Client: How does a small helical binder cover a site where greasy leucines and isoleucines lie among charged side chains, histidines and exposed loop backbone? My target is PTS sugar transporter subunit IIA.

Target sequence: MQLSDIITPSRVVSSLEGASKKRVLELTAEFIADESQMDSEDVYQGLIDRERLGSTGIGYGVAIPHCRLSCLNDDETRGYLIQLNQGIDFDAIDGQPVELLFVLLVPESTNQVHLNLLAQLADCFSNDQFRHDLQMATDASELYAIACQAFKTAAA

Starting binder, 68 residues: SNWRARYYVLANLLRIIATDLKSQGGVEESIKLLKQLYKKAAKILEGNEKYEKMLKKELEKNIKILKQ

A model of the two together, with the target as the first chain:
Amino acid sequence: MQLSDIITPSRVVSSLEGASKKRVLELTAEFIADESQMDSEDVYQGLIDRERLGSTGIGYGVAIPHCRLSCLNDDETRGYLIQLNQGIDFDAIDGQPVELLFVLLVPESTNQVHLNLLAQLADCFSNDQFRHDLQMATDASELYAIACQAFKTAAA
Amino acid sequence: SNWRARYYVLANLLRIIATDLKSQGGVEESIKLLKQLYKKAAKILEGNEKYEKMLKKELEKNIKILKQ
């Protein structure tokens, strides 16, 4: 399973508004619910419950909010790329405000840690040019094109 | 050239996944999975002995947390 397999043009958001971690996760859950027909409250509760265990910030303005959801009926892991309109406090260890989220939703029926996806996330998001290009993108189409190209290159 | 960023992202990833694994229980299986993630992650740092050693220290730190 590759990052390019779990993201689609409909799963990318440019310039999401929100001034706090809680508000950003609420808006993210609403977007995911609209895209997927899931209940936004279930998505939000999953994400915030995981975040309460400890920040999902990986540094350099990036976080990877994630959770396991019982409402995922198609047994597929989903990825969502969210560009925020401003940096927000995500309690990241480096103290840097977060501007990019990669949200990972996993079916509760899946007992596997997605090691290949996690390694690809680390490889892609450790690249300064990739993060810069995502932060400077002006719409969802550009965001998706940048991400898709990087994810396909990492898979090769 | 960007070895510090590679290390930092990987170290944070190990911590994040160790947190997930601890909440699920099963200490021996959790350590096995975290070591598998470390093995994949260490390939990204191949060629920089300093950061390879630092990542191994992060693995050991997280293993101790899983055993608590």

Consultant: It has to bury nonpolar surface while leaving polar groups with partners or access to water. Every structure and binding verdict here is computed, not measured. Each mutant carries replacements in the binder and is compared with the parent sequence, meaning the best design so far.

Client: I'm worried N12R with I44V might wreck binding. Should I be?

Consultant: Yes, binding is predicted to worsen greatly. N12, in the binder's first helix, hydrogen-bonds to the backbone of target I58. Arginine touches target I58 and I93 but loses that bond, and binder Y8 lets go of target G59 and D94. In the second helix, I44V gives up only faint contacts. The lost backbone bonds are a plausible cause, though neither replacement is isolated.

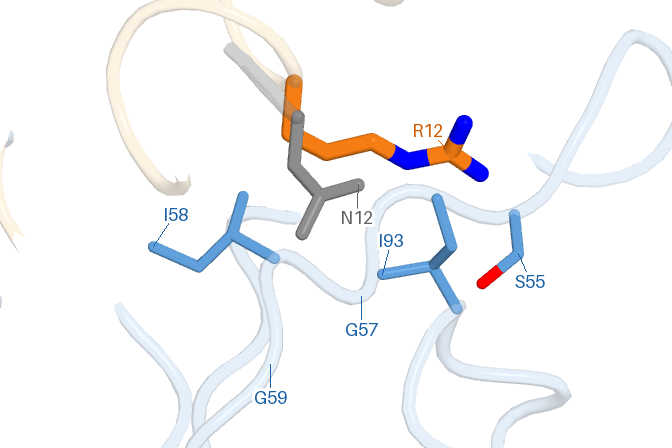
N12R near target I58 and I93, with the old side chain gray, the new one orange and target residues blue. Each close-up shows one of several predicted models, with close polar atoms joined by dashes; only those that persist from model to model count as bonds in the text.

Client: Choose one label for I17F: beneficial, detrimental, or neutral.

Consultant: Beneficial, by prediction. Isoleucine at this first-helix position rests against target L118, while phenylalanine also reaches V113 and L115. Binder L37 gains contact with target L118 too. The larger ring probably covers this nonpolar patch more fully. I17F joins the parent sequence.

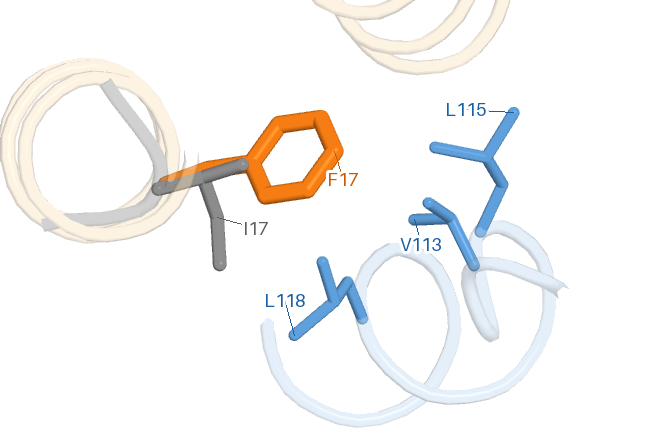
I17F beside target V113, L115 and L118.

Client: How should the S23A mutant rank against the parent sequence?

Consultant: Level with it in predicted binding. Either side chain only grazes target L53 from the first helix, so the hydroxyl seems to add little. The parent keeps serine.

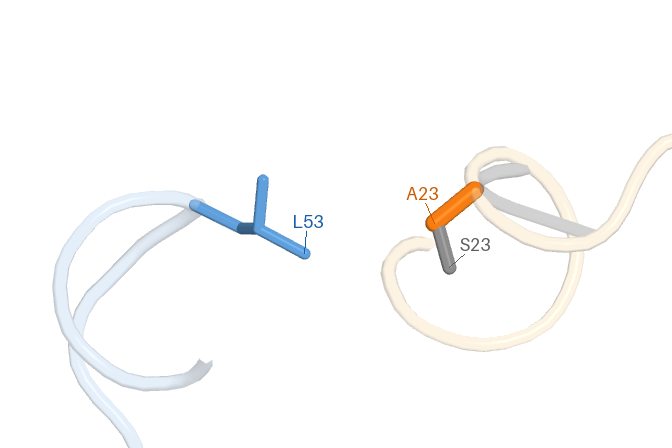
S23A beside target L53.

Client: Should I worry that L33I might hurt binding?

Consultant: Yes, it is predicted to bind worse, so leucine stays. Both isomers touch target V113 from the second helix, but distant contacts shift. Binder N2 and Y8 lose hydrogen bonds to target D128 and D94, while binder A5 and I44 gain some packing. Branching nearer the backbone may alter how the binder sits, but the local contact doesn't explain the result.

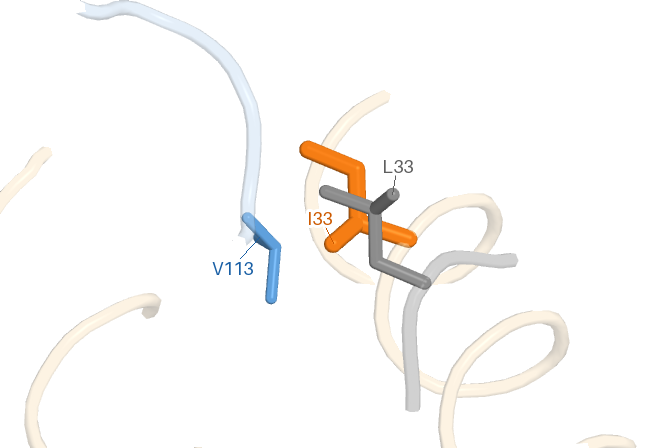
L33I next to target V113.

Client: Is Y8E with L13V beneficial, detrimental, or neutral?

Consultant: Beneficial in the predictions, and both first-helix replacements are carried forward. Glutamate gives up tyrosine's contacts with target G59 and D94 but forms a hydrogen bond to Y60. Valine keeps leucine's contacts with target I58 and A122 and adds L118. Binder F17 and D20 also engage target H114, although F17 leaves target V113. The smaller side chains may let the helix settle differently, but neither can take the credit alone.

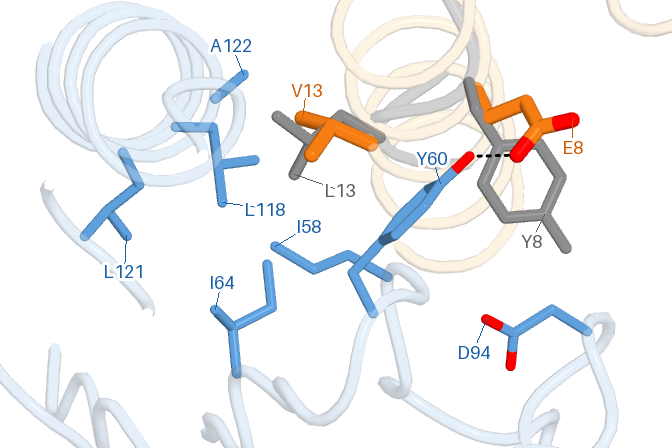
L13V and Y8E with target I58, Y60, D94, L118 and A122.

Client: Where does I16K with L37P rank against this parent?

Consultant: Far below it in predicted binding. Binder I16, in the first helix, lies against target T56 and I64. Lysine loses I64, despite gaining a hydrogen bond to the target's S55 backbone. L37P loses target A119 and puts proline, which cannot donate a backbone hydrogen bond, inside the second helix. A partly buried charge or a distorted helix could each be responsible.

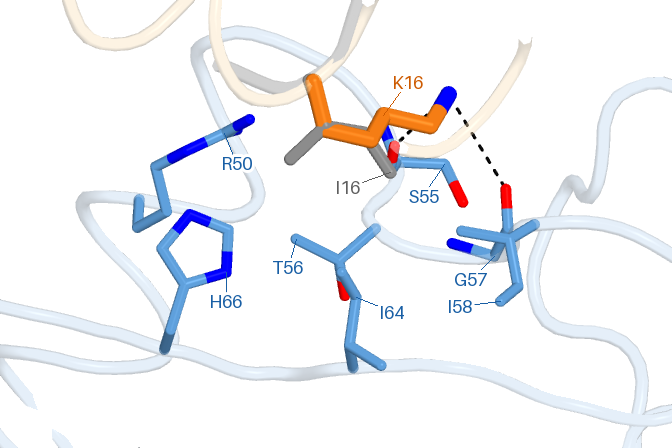
I16K among target R50, S55, T56, I58 and I64.

Client: Could N12W with L33Q spoil binding?

Consultant: Yes, binding is expected to weaken. Tryptophan touches target I58 and I93 but, like arginine, lacks asparagine's bond to the I58 backbone. Glutamine retains leucine's contact with target N111. That again suggests a small amide suits this target loop, although L33Q may share the blame.

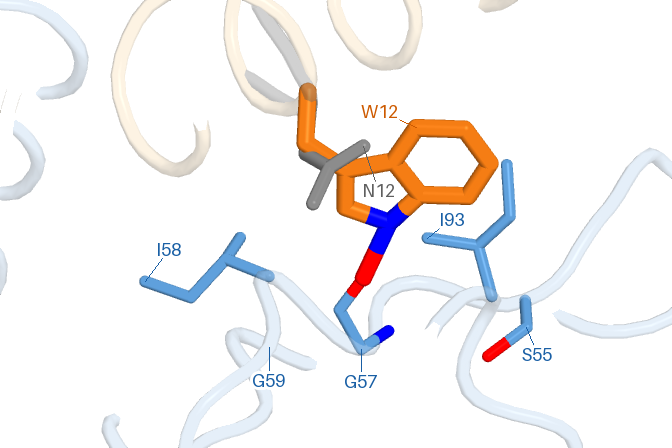
N12W near target G57, I58 and I93.

Client: Which label fits I16W alone?

Consultant: Detrimental, as modelled. Tryptophan keeps isoleucine's contacts and adds target I58, H66 and L118. However, binder V13 loses target L118, and binder D20 and Q24 lose hydrogen bonds to target H114 and N111. The bulky ring seems to win its contacts at its neighbours' expense.

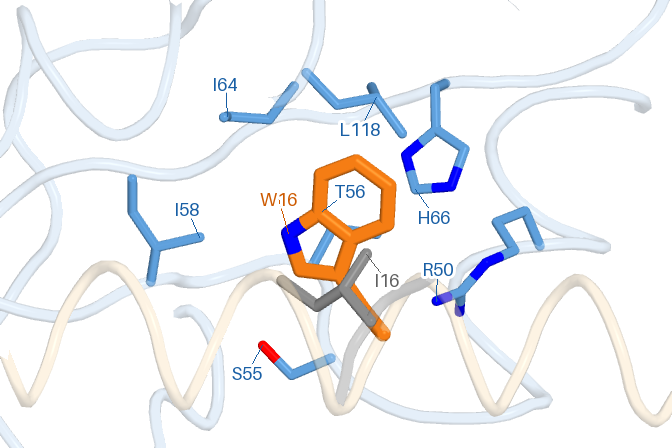
I16W among target T56, I58, I64, H66 and L118.

Client: How does T19V with L37I compare with the parent sequence?

Consultant: Its predicted binding ranks below the parent's. In the first helix, valine meets target R50 and L53 just as threonine does. L37I keeps target L115 but loses A119, and binder F17 and D20 both disengage from target H114. I suspect that leucine's shape matters at position 37, though the pair cannot establish it.

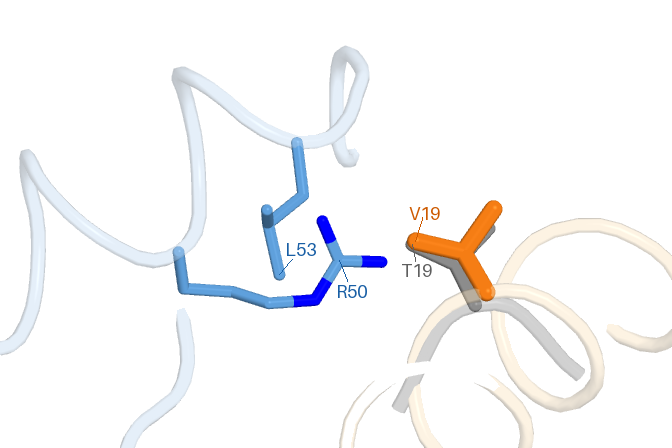
T19V beside target R50 and L53.

Client: Is A5L with L37I a reason for concern?

Consultant: Yes, predicted binding is far worse. Near the start of the first helix, leucine keeps alanine's contact with target Y60 and reaches R131. Here L37I retains both target L115 and A119, yet binder V9, V13 and F17 lose target I58, L118 and H114, respectively. Extra bulk at position 5 may lever the helix away, with L37I possibly contributing.

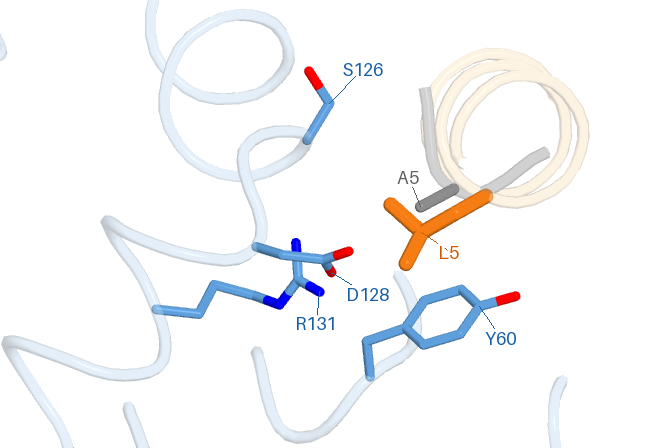
A5L near target Y60, S126 and R131.

Client: Would you call T19L beneficial, detrimental, or neutral?

Consultant: Neutral, by prediction. Threonine sits against target R50 and L53, whereas leucine only brushes them and G54. Close packing here appears dispensable, but with no gain the parent keeps threonine.

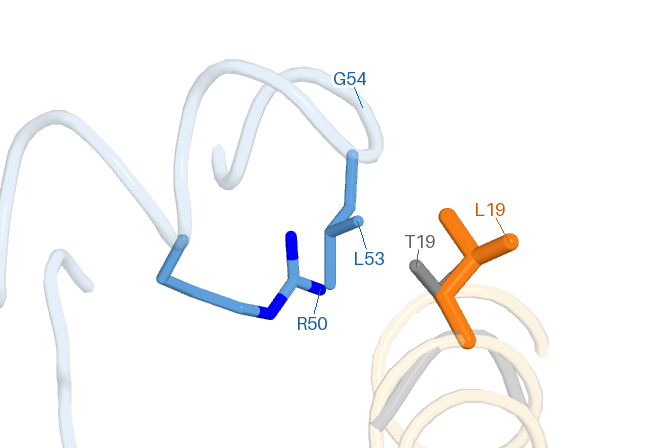
T19L with target R50, L53 and G54.

Client: Where would you place R4Y with F17D relative to the parent?

Consultant: Far below it in computed binding. Phenylalanine covers target H114, L115 and L118, while aspartate makes no lasting contact, and binder V13 and I16 lose packing as well. R4Y, early in the same helix, removes only a glancing touch on target Y60. Trading a large nonpolar ring for a short, water-loving carboxylate is the likelier cause, though it isn't isolated.

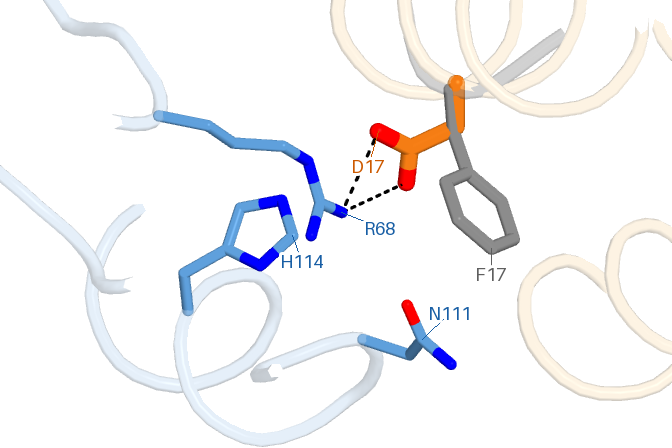
F17D near target R68, N111 and H114, with the old binder laid onto the new pose.

Client: I'm uneasy about R15L with T19W. Should I be?

Consultant: No, predicted binding stays about the same, and the parent is unchanged. Binder R15, in the first helix, only skims target S55, G57 and I93, and leucine skims just I93. Tryptophan loosens the contact with target R50 and L53. Both positions seem to lie on a tolerant rim.

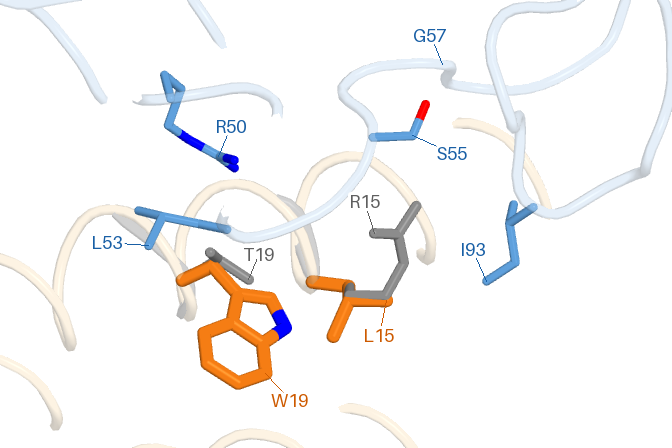
T19W and R15L with target R50, L53, S55 and I93.

Client: Pick a label for E8G with K40Q.

Consultant: Neutral in the predictions, so neither is kept. Glycine loses glutamate's hydrogen bond and packing with target Y60, while glutamine, in the second helix, preserves lysine's contact with target A119. Binder V9 trades target I58 for F125, and binder R15 gains target I93. Either the Y60 bond is worth little or these shifts offset its loss.

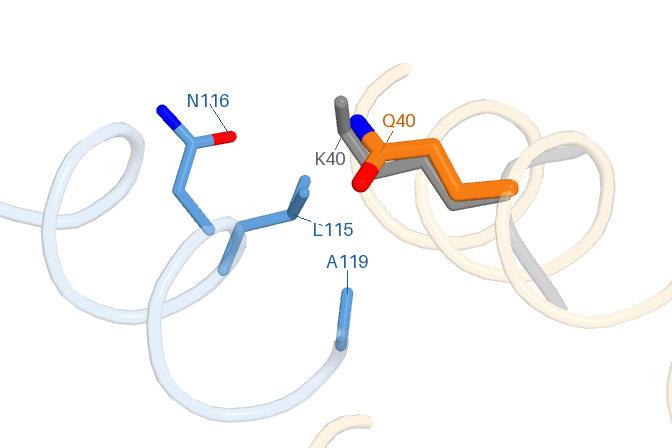
K40Q beside target L115, N116 and A119.

Client: How should D20E with I44E be ranked?

Consultant: Below the parent in predicted binding. Binder D20, in the first helix, forms a salt bridge with target R50 and hydrogen bonds with H66 and H114. The longer glutamate keeps the histidines but switches its salt bridge to target R68. Meanwhile, I44E puts a negative charge beside target D123, where isoleucine is uncharged. Repulsion, the changed pairing or both could explain the decline.

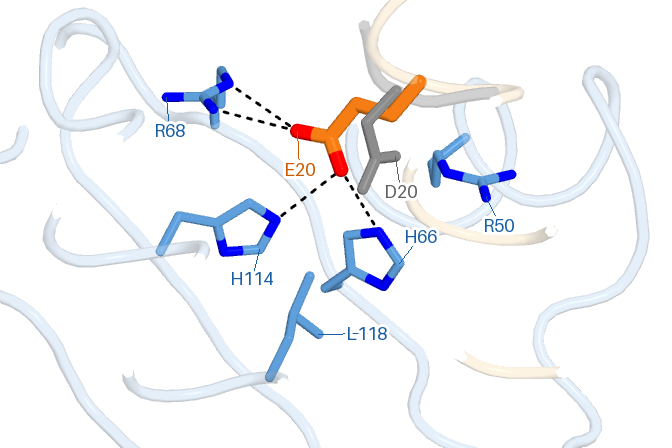
D20E among target R50, H66, R68 and H114.

Client: Might R15L with I16S wreck binding?

Consultant: No, the pair is predicted to leave binding about where it is, and the parent stays. Serine loses isoleucine's packing with target T56 and I64, but keeps the backbone hydrogen bond to R50 and adds one from its side chain. R15L again changes only faint contacts. The new polar bond may compensate for the lost nonpolar surface.

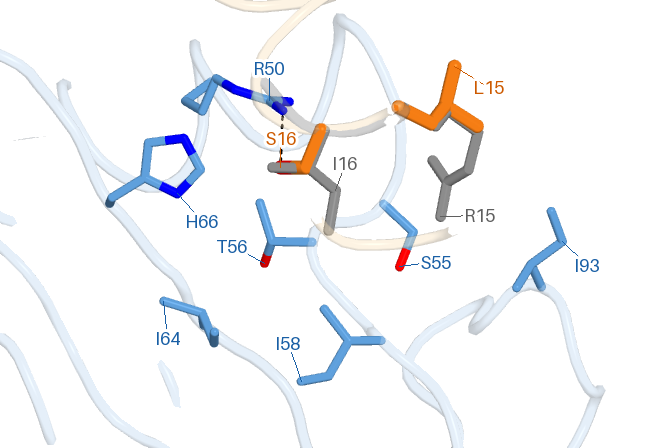
I16S and R15L with target R50, T56, I64 and I93.

Client: What is the label for L10S with A41L?

Consultant: Beneficial, as computed, and both enter the parent sequence. In the first helix, serine largely withdraws from target A122, which leucine touches. In the second, the new leucine lightly meets target A119 and A122, where alanine has no steady contact. Binder I44 gains target A122, and binder K40 hydrogen-bonds to target N116. Moving bulk between the helices may seat the second one better, but the two effects can't be separated.

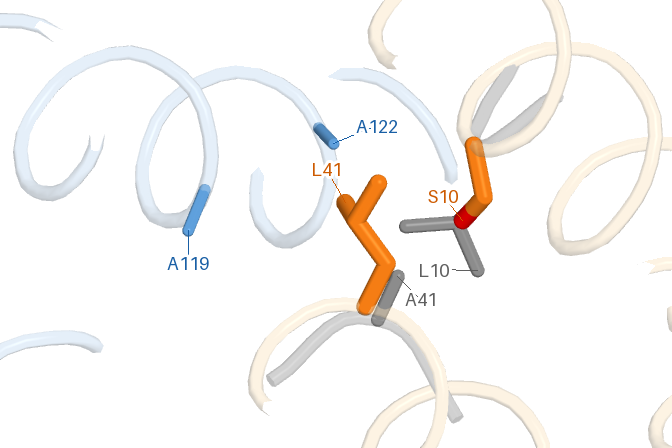
L10S and A41L beside target A119 and A122.

Client: Does L34A with K40Q rank above, below or level with that parent?

Consultant: Level in predicted binding, so neither is adopted. Position 34, in the binder's second helix, has no consistent target contact with either side chain. Glutamine loses lysine's contact with target L115 but keeps A119 and the hydrogen bond to N116, suggesting that position 40 needs no positive charge.

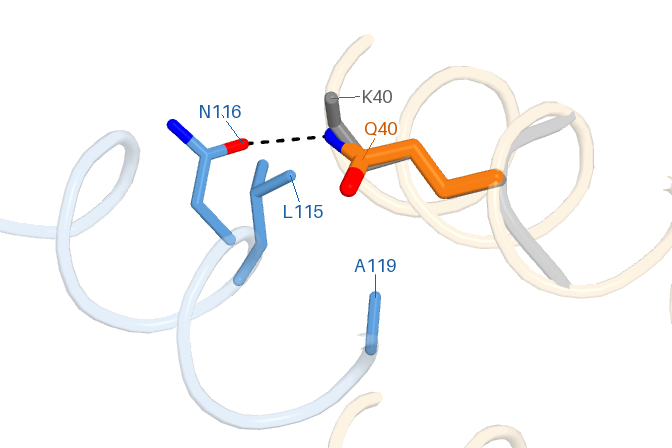
K40Q with target L115, N116 and A119.

Client: Should L33E with K50E worry me?

Consultant: No, binding is expected to stay about the same, and neither is carried forward. L33E gives up target L115 but adds a hydrogen bond to its contact with N111, perhaps an even trade. Binder position 50, in the third helix, makes no steady target contact with either charge.

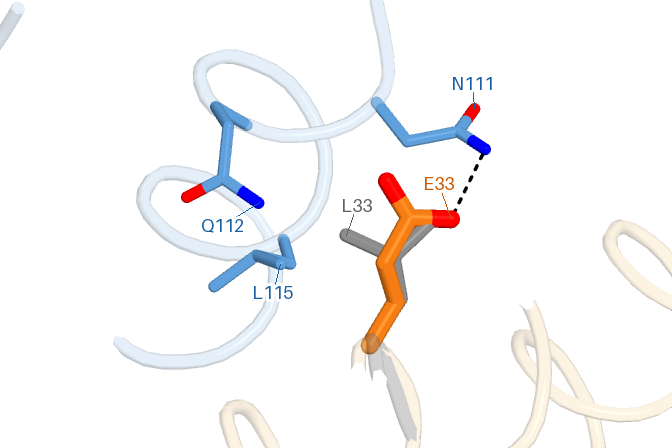
L33E near target N111, Q112 and L115.

Client: Which design comes out best overall?

Consultant: The one carrying Y8E, L10S, L13V, I17F and A41L. It is predicted to bind far better than the start, and its interface is modelled with confidence.

Its sequence: SNWRARYEVSANVLRIFATDLKSQGGVEESIKLLKQLYKKLAKILEGNEKYEKMLKKELEKNIKILKQ

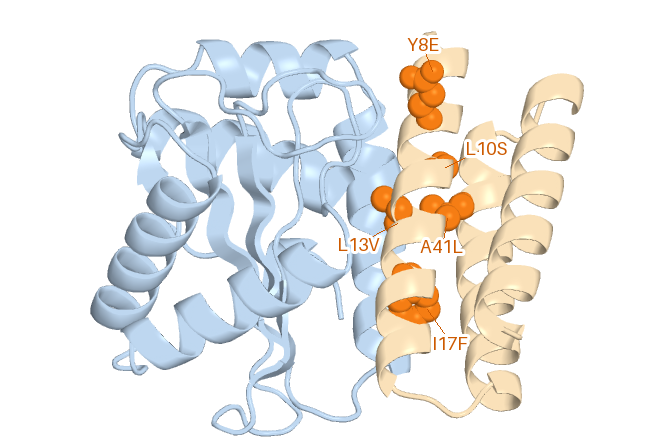
The whole final complex, with the target pale blue, the binder pale orange and side chains that differ from the start as orange spheres.

Client: So what does this target want from a binder?

Consultant: The predictions favor a nonpolar centre flanked by short polar side chains. On the binder's first helix, V9 and V13 cover target I58 and A122, and an aromatic ring at 17, the clearest individual gain, covers target H114, L115 and L118. Binder N12 bonds to the target's I58 backbone, and binder D20 pairs with target R50, H66 and H114. On the second helix, the favored design lays L37 and I44 along the target's L115 to D123 stretch, with a hydrogen-bonding lysine or glutamine at 40, and combines leucine at 41 with a small serine at 10.

Binder positions 15, 19, 23, 34 and 50 tolerate the replacements seen in the neutral mutants, and 8 accepts glycine. Position 16 accommodates isoleucine or serine but disfavors tryptophan, while 33 accommodates leucine or glutamate but disfavors isoleucine. With less certainty, because the evidence comes from paired replacements, the predictions also argue against bulk at 5 or 12, lysine at 16, a carboxylate at 17 or 44, a longer acid at 20, and proline or isoleucine at 37.